The target was a DUF507 family protein from Syntrophobacteraceae. Its binding site combined an exposed strand near the N-terminus with neighboring helices bearing both hydrophobic and acidic side chains.

Target sequence: MSRWMQIDIRLLPVYGPGGLRKVFPKIAAFLKERGYQRSLEQEPSLYHLVEVLERVRKDPNVPSPEKGDLEAAGFDRLVAVRDEARLHLLARRLNELDRSLYVLEDLFQDLERDLN

Starting minibinder, 70 residues: MEEDLIERLNSRFGRPRARYDGNYFTFRANLLRKRRRRPPVQEIEITVRRSEDGEDFEKALEILLDFLDD

Predicted structure:
């Protein structure tokens, strides 16, 4: 079997004009106010944005009540769905990946609504 | 053959973004565009590298086409 043929799958953002800050202004403000402006400027896909938010949970400079705001808005389920999507991505299960990413979009809309 | 595949993919999705540069076949699909509640904000980009034997390329394209038929 040839090892020169590969299928690369990339998860890309399509936020439109104004970028992530326009689509998810509360999440963008949350990250900016906590020192994550550089990560925000990279315009990560929602899949990769979960990793940025996980760094907030681990950040000793972010006070515990602010981490609690993230959890109160449902972040644990969002992480679980991202982890499920990662399994599908690595296994190249494209239909399951698409479904997980759709759920992830819905959960990010919920996070945006419920944050603060 | 690659041009025929591009036409099949484009006709299947209405406005898919398939391209071929001689070494790479790249296909982007907003796989969530079939839902109408909200504009989608994510895409999946699938890149298949052309190999010297060509067989793995055709197998990868068959996997992609089977996915897109669902």
């Amino acid at each position: 079997m040839s090892r020169w043929m590969q299928i690369d799958i990339r998860l890309l953002p399509v936020y439109g004009p104004g970028g992530l800050r326009k689509v998810f202004p509360k999440i963008a403000a949350f990250l900016k106010e906590r020192g994550y402006q550089r990560s925000l400027e990279q315009e990560p896909s929602l899949y990769h944005l979960v990793e940025v938010l996980e760094r907030v949970r681990k950040d000793p400079n972010v006070p515990s009540p602010e981490k609690g705001d993230l959890e109160a808005a449902g972040f644990d389920r969002l992480v679980a769905v991202r982890d499920e999507a990662r399994l599908h991505l690595l296994a190249r299960r494209l239909n399951e990946l698409d479904r997980s990413l759709y759920v992830l979009e819905d959960l990010f809309q919920d996070l945006e609504r419920d944050l603060n | 053959m690659e041009e025929d595949l591009i036409e099949r993919l484009n006709s299947r999705f209405g406005r898919p973004r398939a391209r071929y540069d001689g070494n790479y076949f790249t296909f982007r699909a907003n796989l969530l565009r079939k839902r109408r509640r909200r504009p989608p904000v994510q895409e999946i980009e699938i890149t298949v590298r052309r190999s010297e034997d060509g067989e793995d390329f055709e197998k990868a394209l068959e996997i992609l086409l089977d996915f897109l038929d669902d």

All structures were modeled, and the effects on binding are predictions that no experiment has checked. Each candidate carried replacements in the binder and was compared with its parent, the best design up to that point.

E45F+I46E was expected to hurt badly. In the parent's third strand, Glu45 formed a salt bridge with target Arg10, while Ile46 grazed target Ile7 and Leu94. The candidate could not be placed reliably, so the cost of putting a carboxylate beside those hydrophobic residues was only an inference.

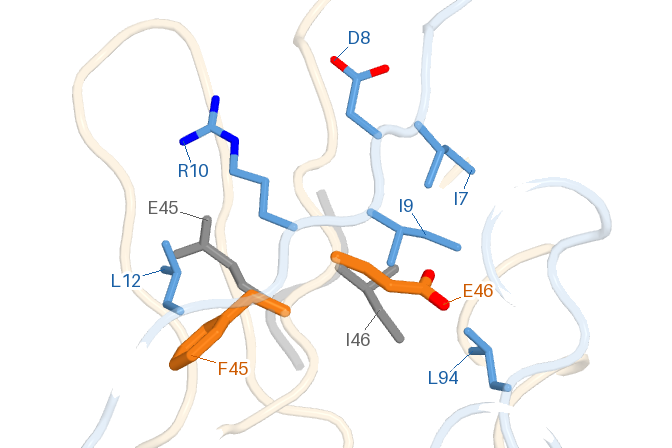
E45F+I46E near target Ile7, Arg10, Leu12 and Leu94, with old side chains in gray, new ones in orange and target residues in blue. Dashes in these pictures mark polar contacts in a single prediction; the discussion ignores those that don't recur across predictions.

I44E+S51I was expected to hurt. Binder Ile44, in the third strand, had rested against target Leu97 and Leu101, whereas loop residue Ser51 had no stable partner. No dependable pose emerged, but a charged side chain plausibly suited that leucine patch poorly.

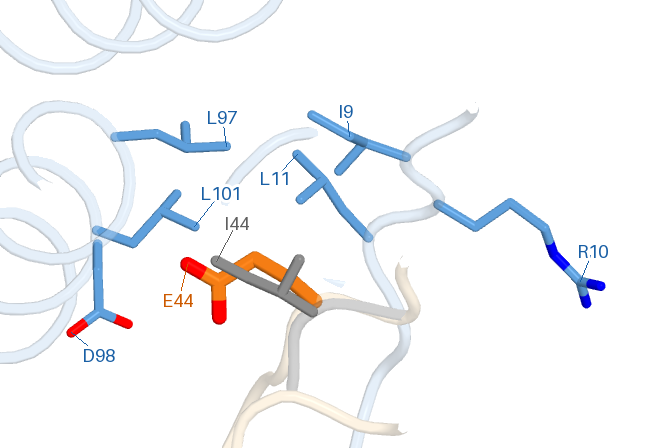
I44E beside target Leu11, Leu97, Asp98 and Leu101.

R35Y+V41I was expected to make little difference. In the binder's loop, Ile41 kept valine's backbone hydrogen bond to target Val14 and also reached target Phe24, with no evident benefit. Position 35 made no lasting contact as either residue, and the parent was retained.

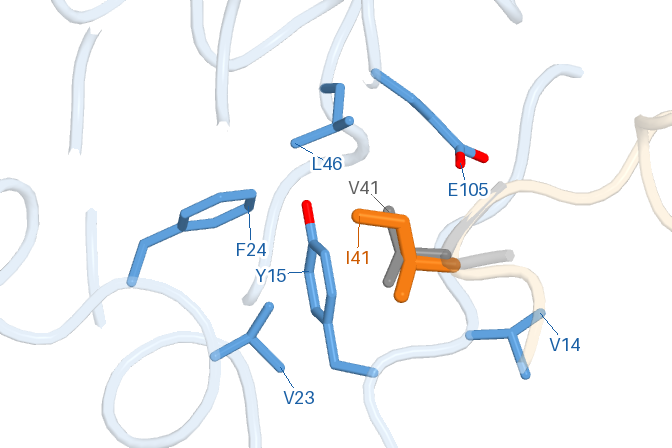
V41I among target Val14, Tyr15, Phe24 and Leu46.

For S51A+F57W, no real change was expected. Neither binder position, 51 in a loop or 57 in the second helix, engaged the target steadily before or after, so even the larger ring added no packing.

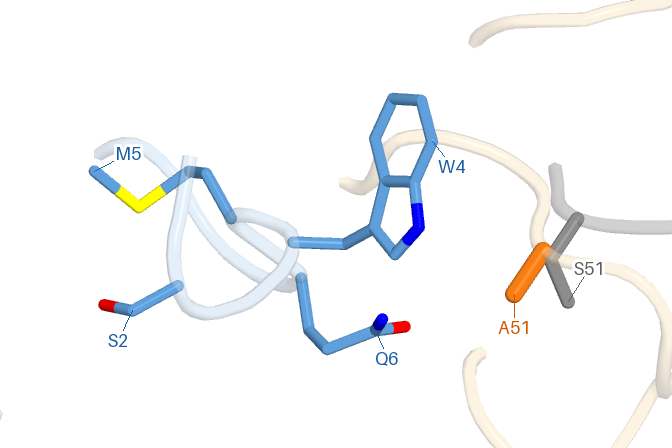
S51A near target Trp4, Met5 and Gln6.

E45Y+T47N was expected neither to help nor to hurt. Both third-strand positions kept their backbone hydrogen bonds, to target Arg10 and Asp8 respectively. Tyrosine gave up the salt bridge but still lay against target Arg10 and Leu12, suggesting that the charge was dispensable here.

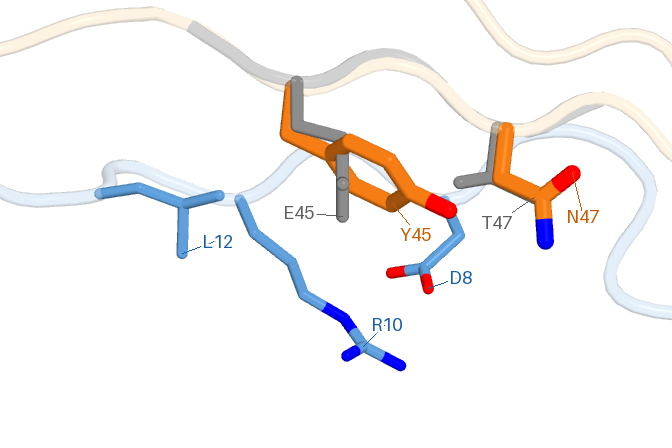
E45Y+T47N opposite target Asp8, Arg10 and Leu12.

F67L+D70Q was expected to help, and this candidate became the parent. In the second helix, Leu67 kept phenylalanine's contact with target Leu94 but not Asn95, and terminal Gln70 lost aspartate's hydrogen bond to that asparagine. Binder Ile63 gained contact with target Met5. The helix may have settled more comfortably, though neither replacement could be credited alone.

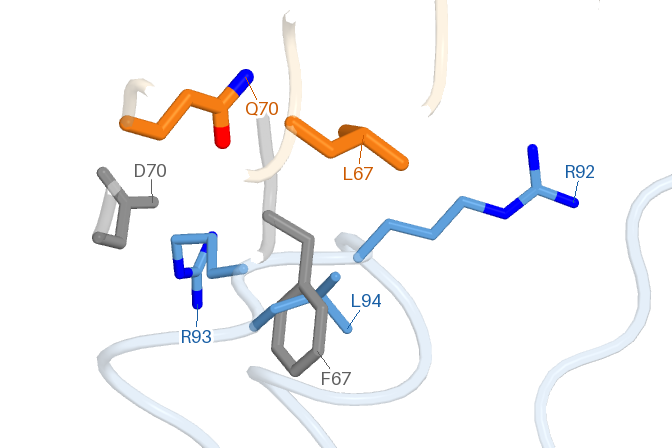
F67L+D70Q near target Arg92, Arg93 and Leu94, with the old binder laid onto the new pose.

T47S+A60E was expected to hurt. Ser47 preserved the strand's backbone bond to target Asp8, and helix residue Glu60 pressed against target Met5, which alanine had only brushed. Binder Ile63 lost contact with target Met5 and Ile7, so the added charge may have unsettled hydrophobic packing.

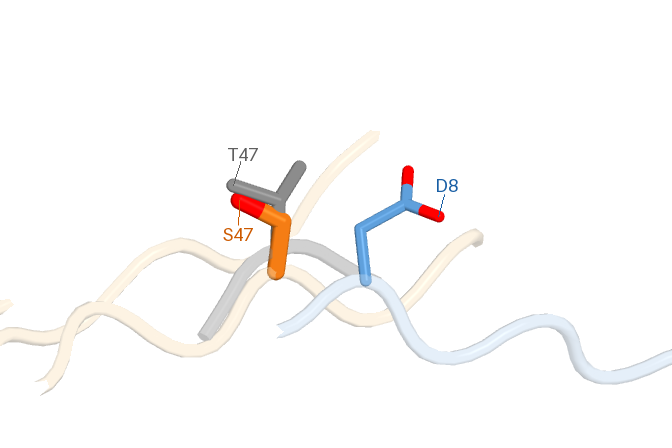
T47S across from target Asp8.

F13I+L64R was expected to hurt severely. Binder Phe13 had occupied a loop with no regular target contact, while Leu64 in the second helix lightly touched target Leu94. The modeled complex was too uncertain to interpret, although either replacement might have disturbed the binder's own fold.

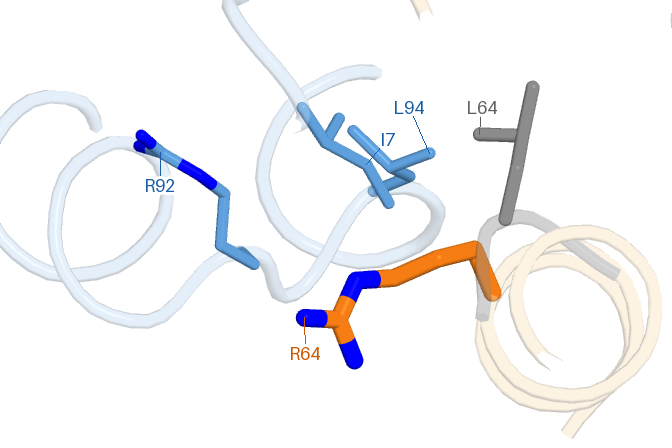
L64R near target Ile7, Arg92 and Leu94.

V41P+R50S was expected to help greatly, and both replacements were carried forward. Pro41 kept the backbone bond to target Val14, and strand residue Ser50 met target Met5, where arginine had found no steady partner. Binder Arg33 gained a salt bridge to target Glu105, and binder Tyr24 reached target Trp4. Proline may have stiffened the loop while the small serine let the strand approach, but their contributions were not separated.

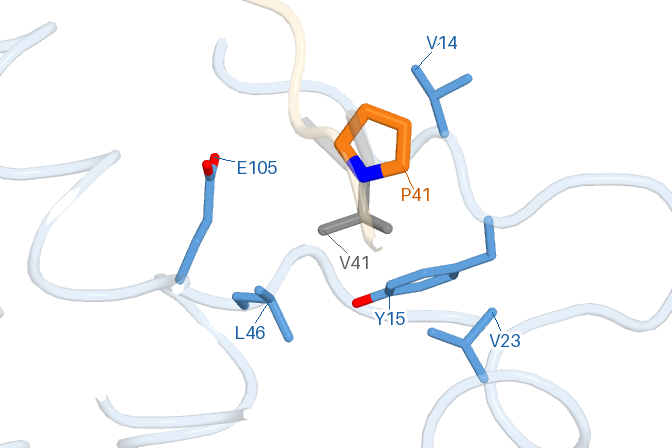
V41P among target Val14, Tyr15, Leu46 and Glu105.

L31Y+R33Q was expected to hurt considerably. Tyr31, in the second strand, engaged target Asn95 and Asp98 more than leucine had. In the adjoining loop, however, Arg33's salt bridges to target Asp98 and Glu105 gave way to glutamine's hydrogen bond with Asp98. A neutral amide probably matched this acidic patch less well.

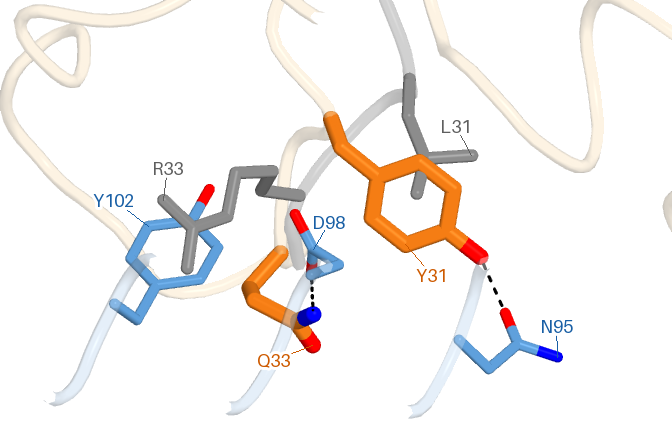
L31Y+R33Q beside target Asn95, Asp98 and Tyr102, with the old binder laid onto the new pose.

S51I+L68W was expected to hurt substantially. Ile51 maintained the contacts that serine by now made with target Trp4. Near the helix end, Trp68 lost leucine's packing against target Leu94 and its backbone bond to target Asn95, perhaps because the indole was too bulky. Binder Arg35 also let go of target Tyr102.

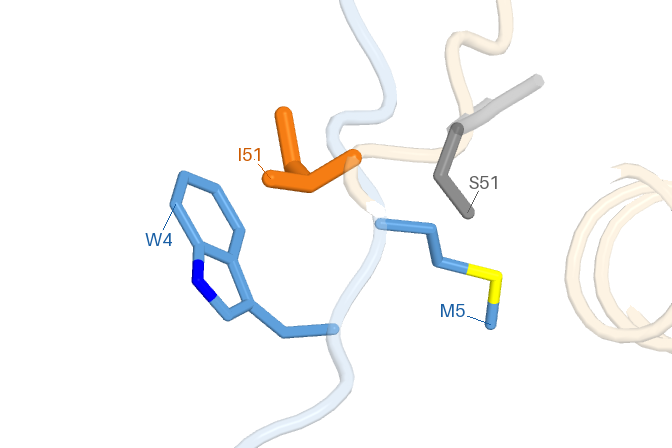
S51I beside target Trp4 and Met5, with the old binder laid onto the new pose.

R33M+L67Y was expected to hurt a great deal. Helix residue Tyr67 extended leucine's contact with target Arg92 to Ile7 and Leu94, but Met33 lost arginine's whole hold on target Asp98, Tyr102 and Glu105. Together with the R33Q candidate, this pointed to the value of positive charge at 33.

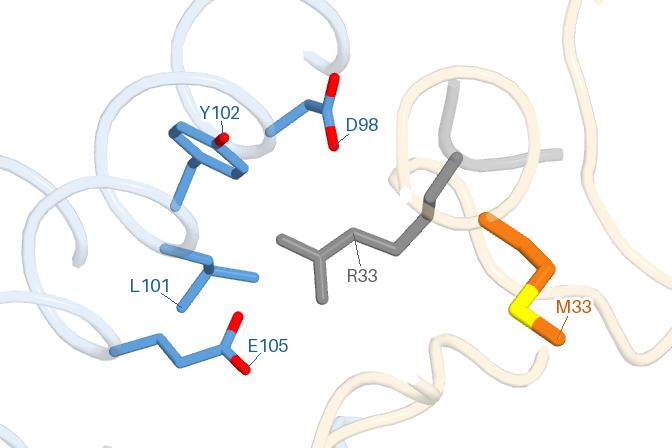
R33M facing target Asp98, Tyr102 and Glu105.

E45L+S50N was expected to hurt markedly. Leu45 kept the strand pairing but lost the salt bridge to target Arg10, while Asn50 lost serine's contact with target Met5. Binder Arg33 also lost its bonds to target Asp98. Because an uncharged residue at 45 had been tolerated earlier, position 50 seemed the likelier cause, though the parents differed.

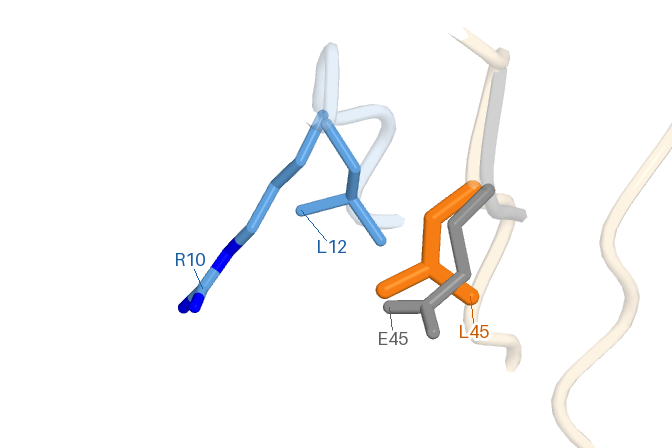
E45L opposite target Arg10 and Leu12.

E43I+L68A, which was expected to help, became the new parent. Ile43 retained glutamate's backbone bond to target Leu12 and its packing against target Val14, and a branched hydrophobic residue plausibly suited that strand position. Ala68 kept the backbone bond to target Asn95 but gave up target Leu94, which binder Leu31 and Leu67 now covered.

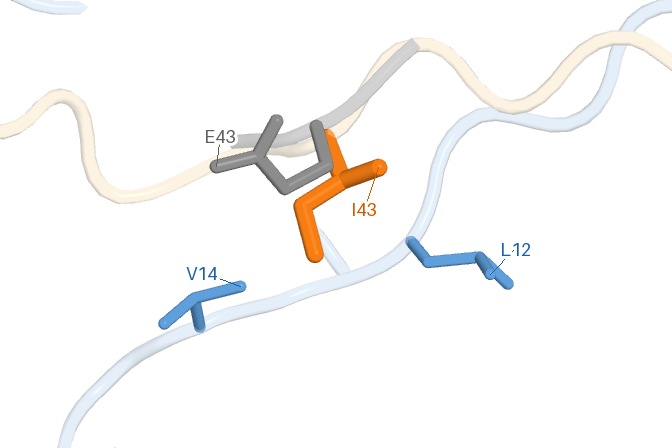
E43I alongside target Leu12 and Val14.

Q42Y+I44L was expected to hurt. At the start of the third strand, Gln42 had hydrogen-bonded to target Glu105 and the backbone of target Leu46 and Tyr47. Tyrosine instead contacted target Leu11, Asp98 and Leu101. Leu44 touched target Leu94 in place of isoleucine's broader patch, so both polar and hydrophobic fit appeared to suffer.

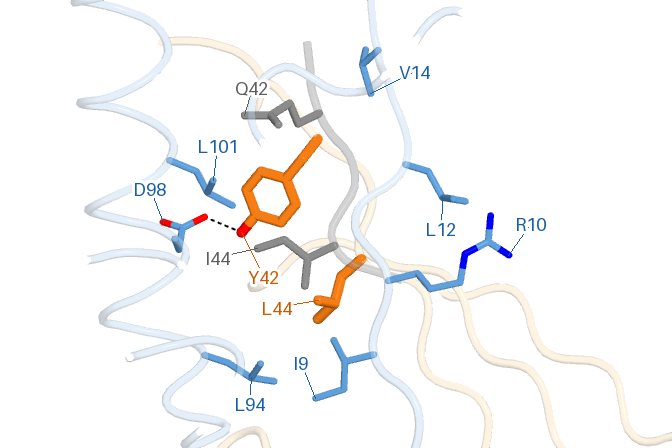
Q42Y+I44L near target Leu94, Asp98 and Leu101.

Q42Y+K59E was likewise expected to hurt. In the second helix, Glu59 turned lysine's like-charge encounter with target Arg3 into a salt bridge, but binder Asp53 lost its own bridge to that arginine. Tyr42 lay against target Leu101 without glutamine's hydrogen bonds, again suggesting that those bonds mattered.

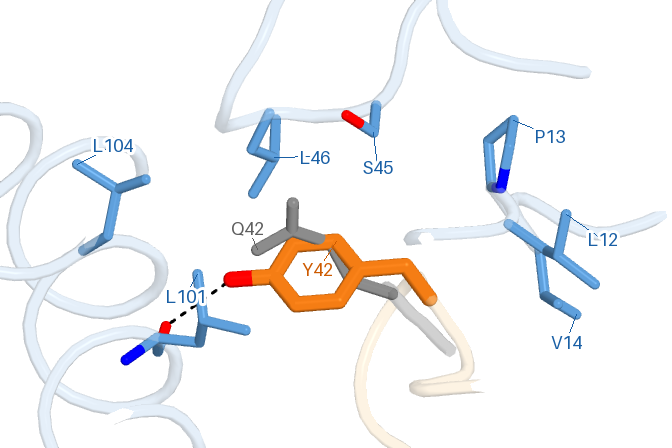
Q42Y among target Val14, Leu46, Leu101 and Leu104.

With R49E+S51N, the change was expected to hurt. Asn51 added a hydrogen bond to the backbone of target Ser2. Glu49 stayed paired with the target strand but lost arginine's salt bridge to target Asp8, probably exchanging attraction for repulsion. Binder Asp53 and Asp56 also lost contacts with target Arg3.

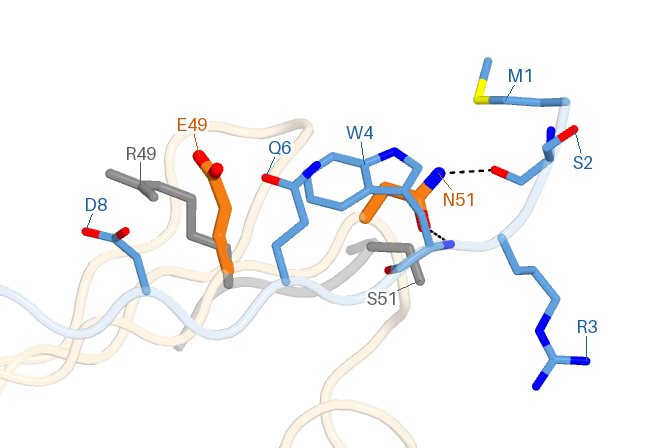
R49E+S51N along target Ser2, Arg3, Trp4, Gln6 and Asp8.

L64V+A68E was expected to hurt sharply. Within the second helix, Val64 made firmer contact with target Ile7, and Glu68 kept the backbone bond to target Asn95. These local contacts did not explain the result, although elsewhere binder Leu31 left target Leu94 and binder Arg49 lost its bridge to target Asp8.

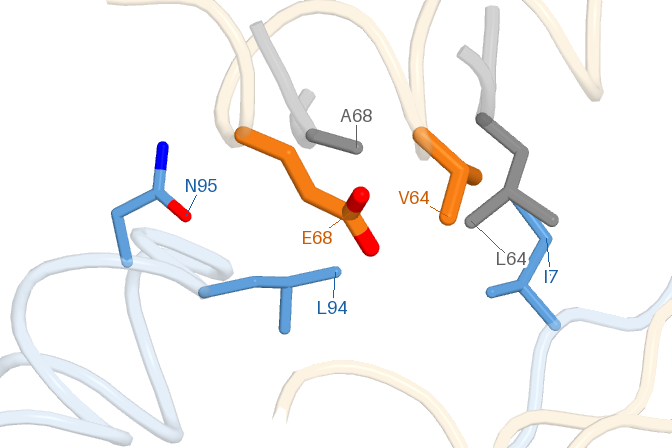
L64V+A68E near target Ile7, Leu94 and Asn95.

The best design overall carried V41P+E43I+R50S+F67L+L68A+D70Q. Together these replacements were expected to help greatly relative to the start, and the interface was modeled with confidence.

Final sequence: MEEDLIERLNSRFGRPRARYDGNYFTFRANLLRKRRRRPPPQIIEITVRSSEDGEDFEKALEILLDLADQ

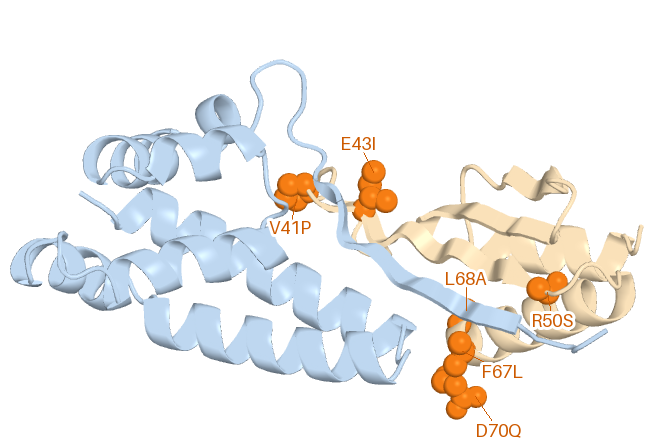
The final complex, with the target in pale blue, the binder in pale orange and side chains that differ from the start as orange spheres.

The predictions favored a binder whose residues 41 to 51 paired through their backbone with the target from Val14 back to Trp4. Along that stretch, the preferred combination had proline at 41, a hydrogen-bonding glutamine at 42, isoleucines at 43, 44 and 46, arginine at 49 opposite target Asp8, and a small serine at 50 against target Met5. Beside it, binder Arg33 supplied positive charge to target Asp98 and Glu105, while binder Leu31 and Leu67 covered target Leu94, with a compact alanine at 68.

Since replacements came in pairs, the features to avoid remained inferences. The predictions disfavored candidates with charge at binder positions 44, 46, 60 or 64, a neutral residue at 33, tyrosine at 42, an acid at 49, or a very bulky or acidic side chain at 68.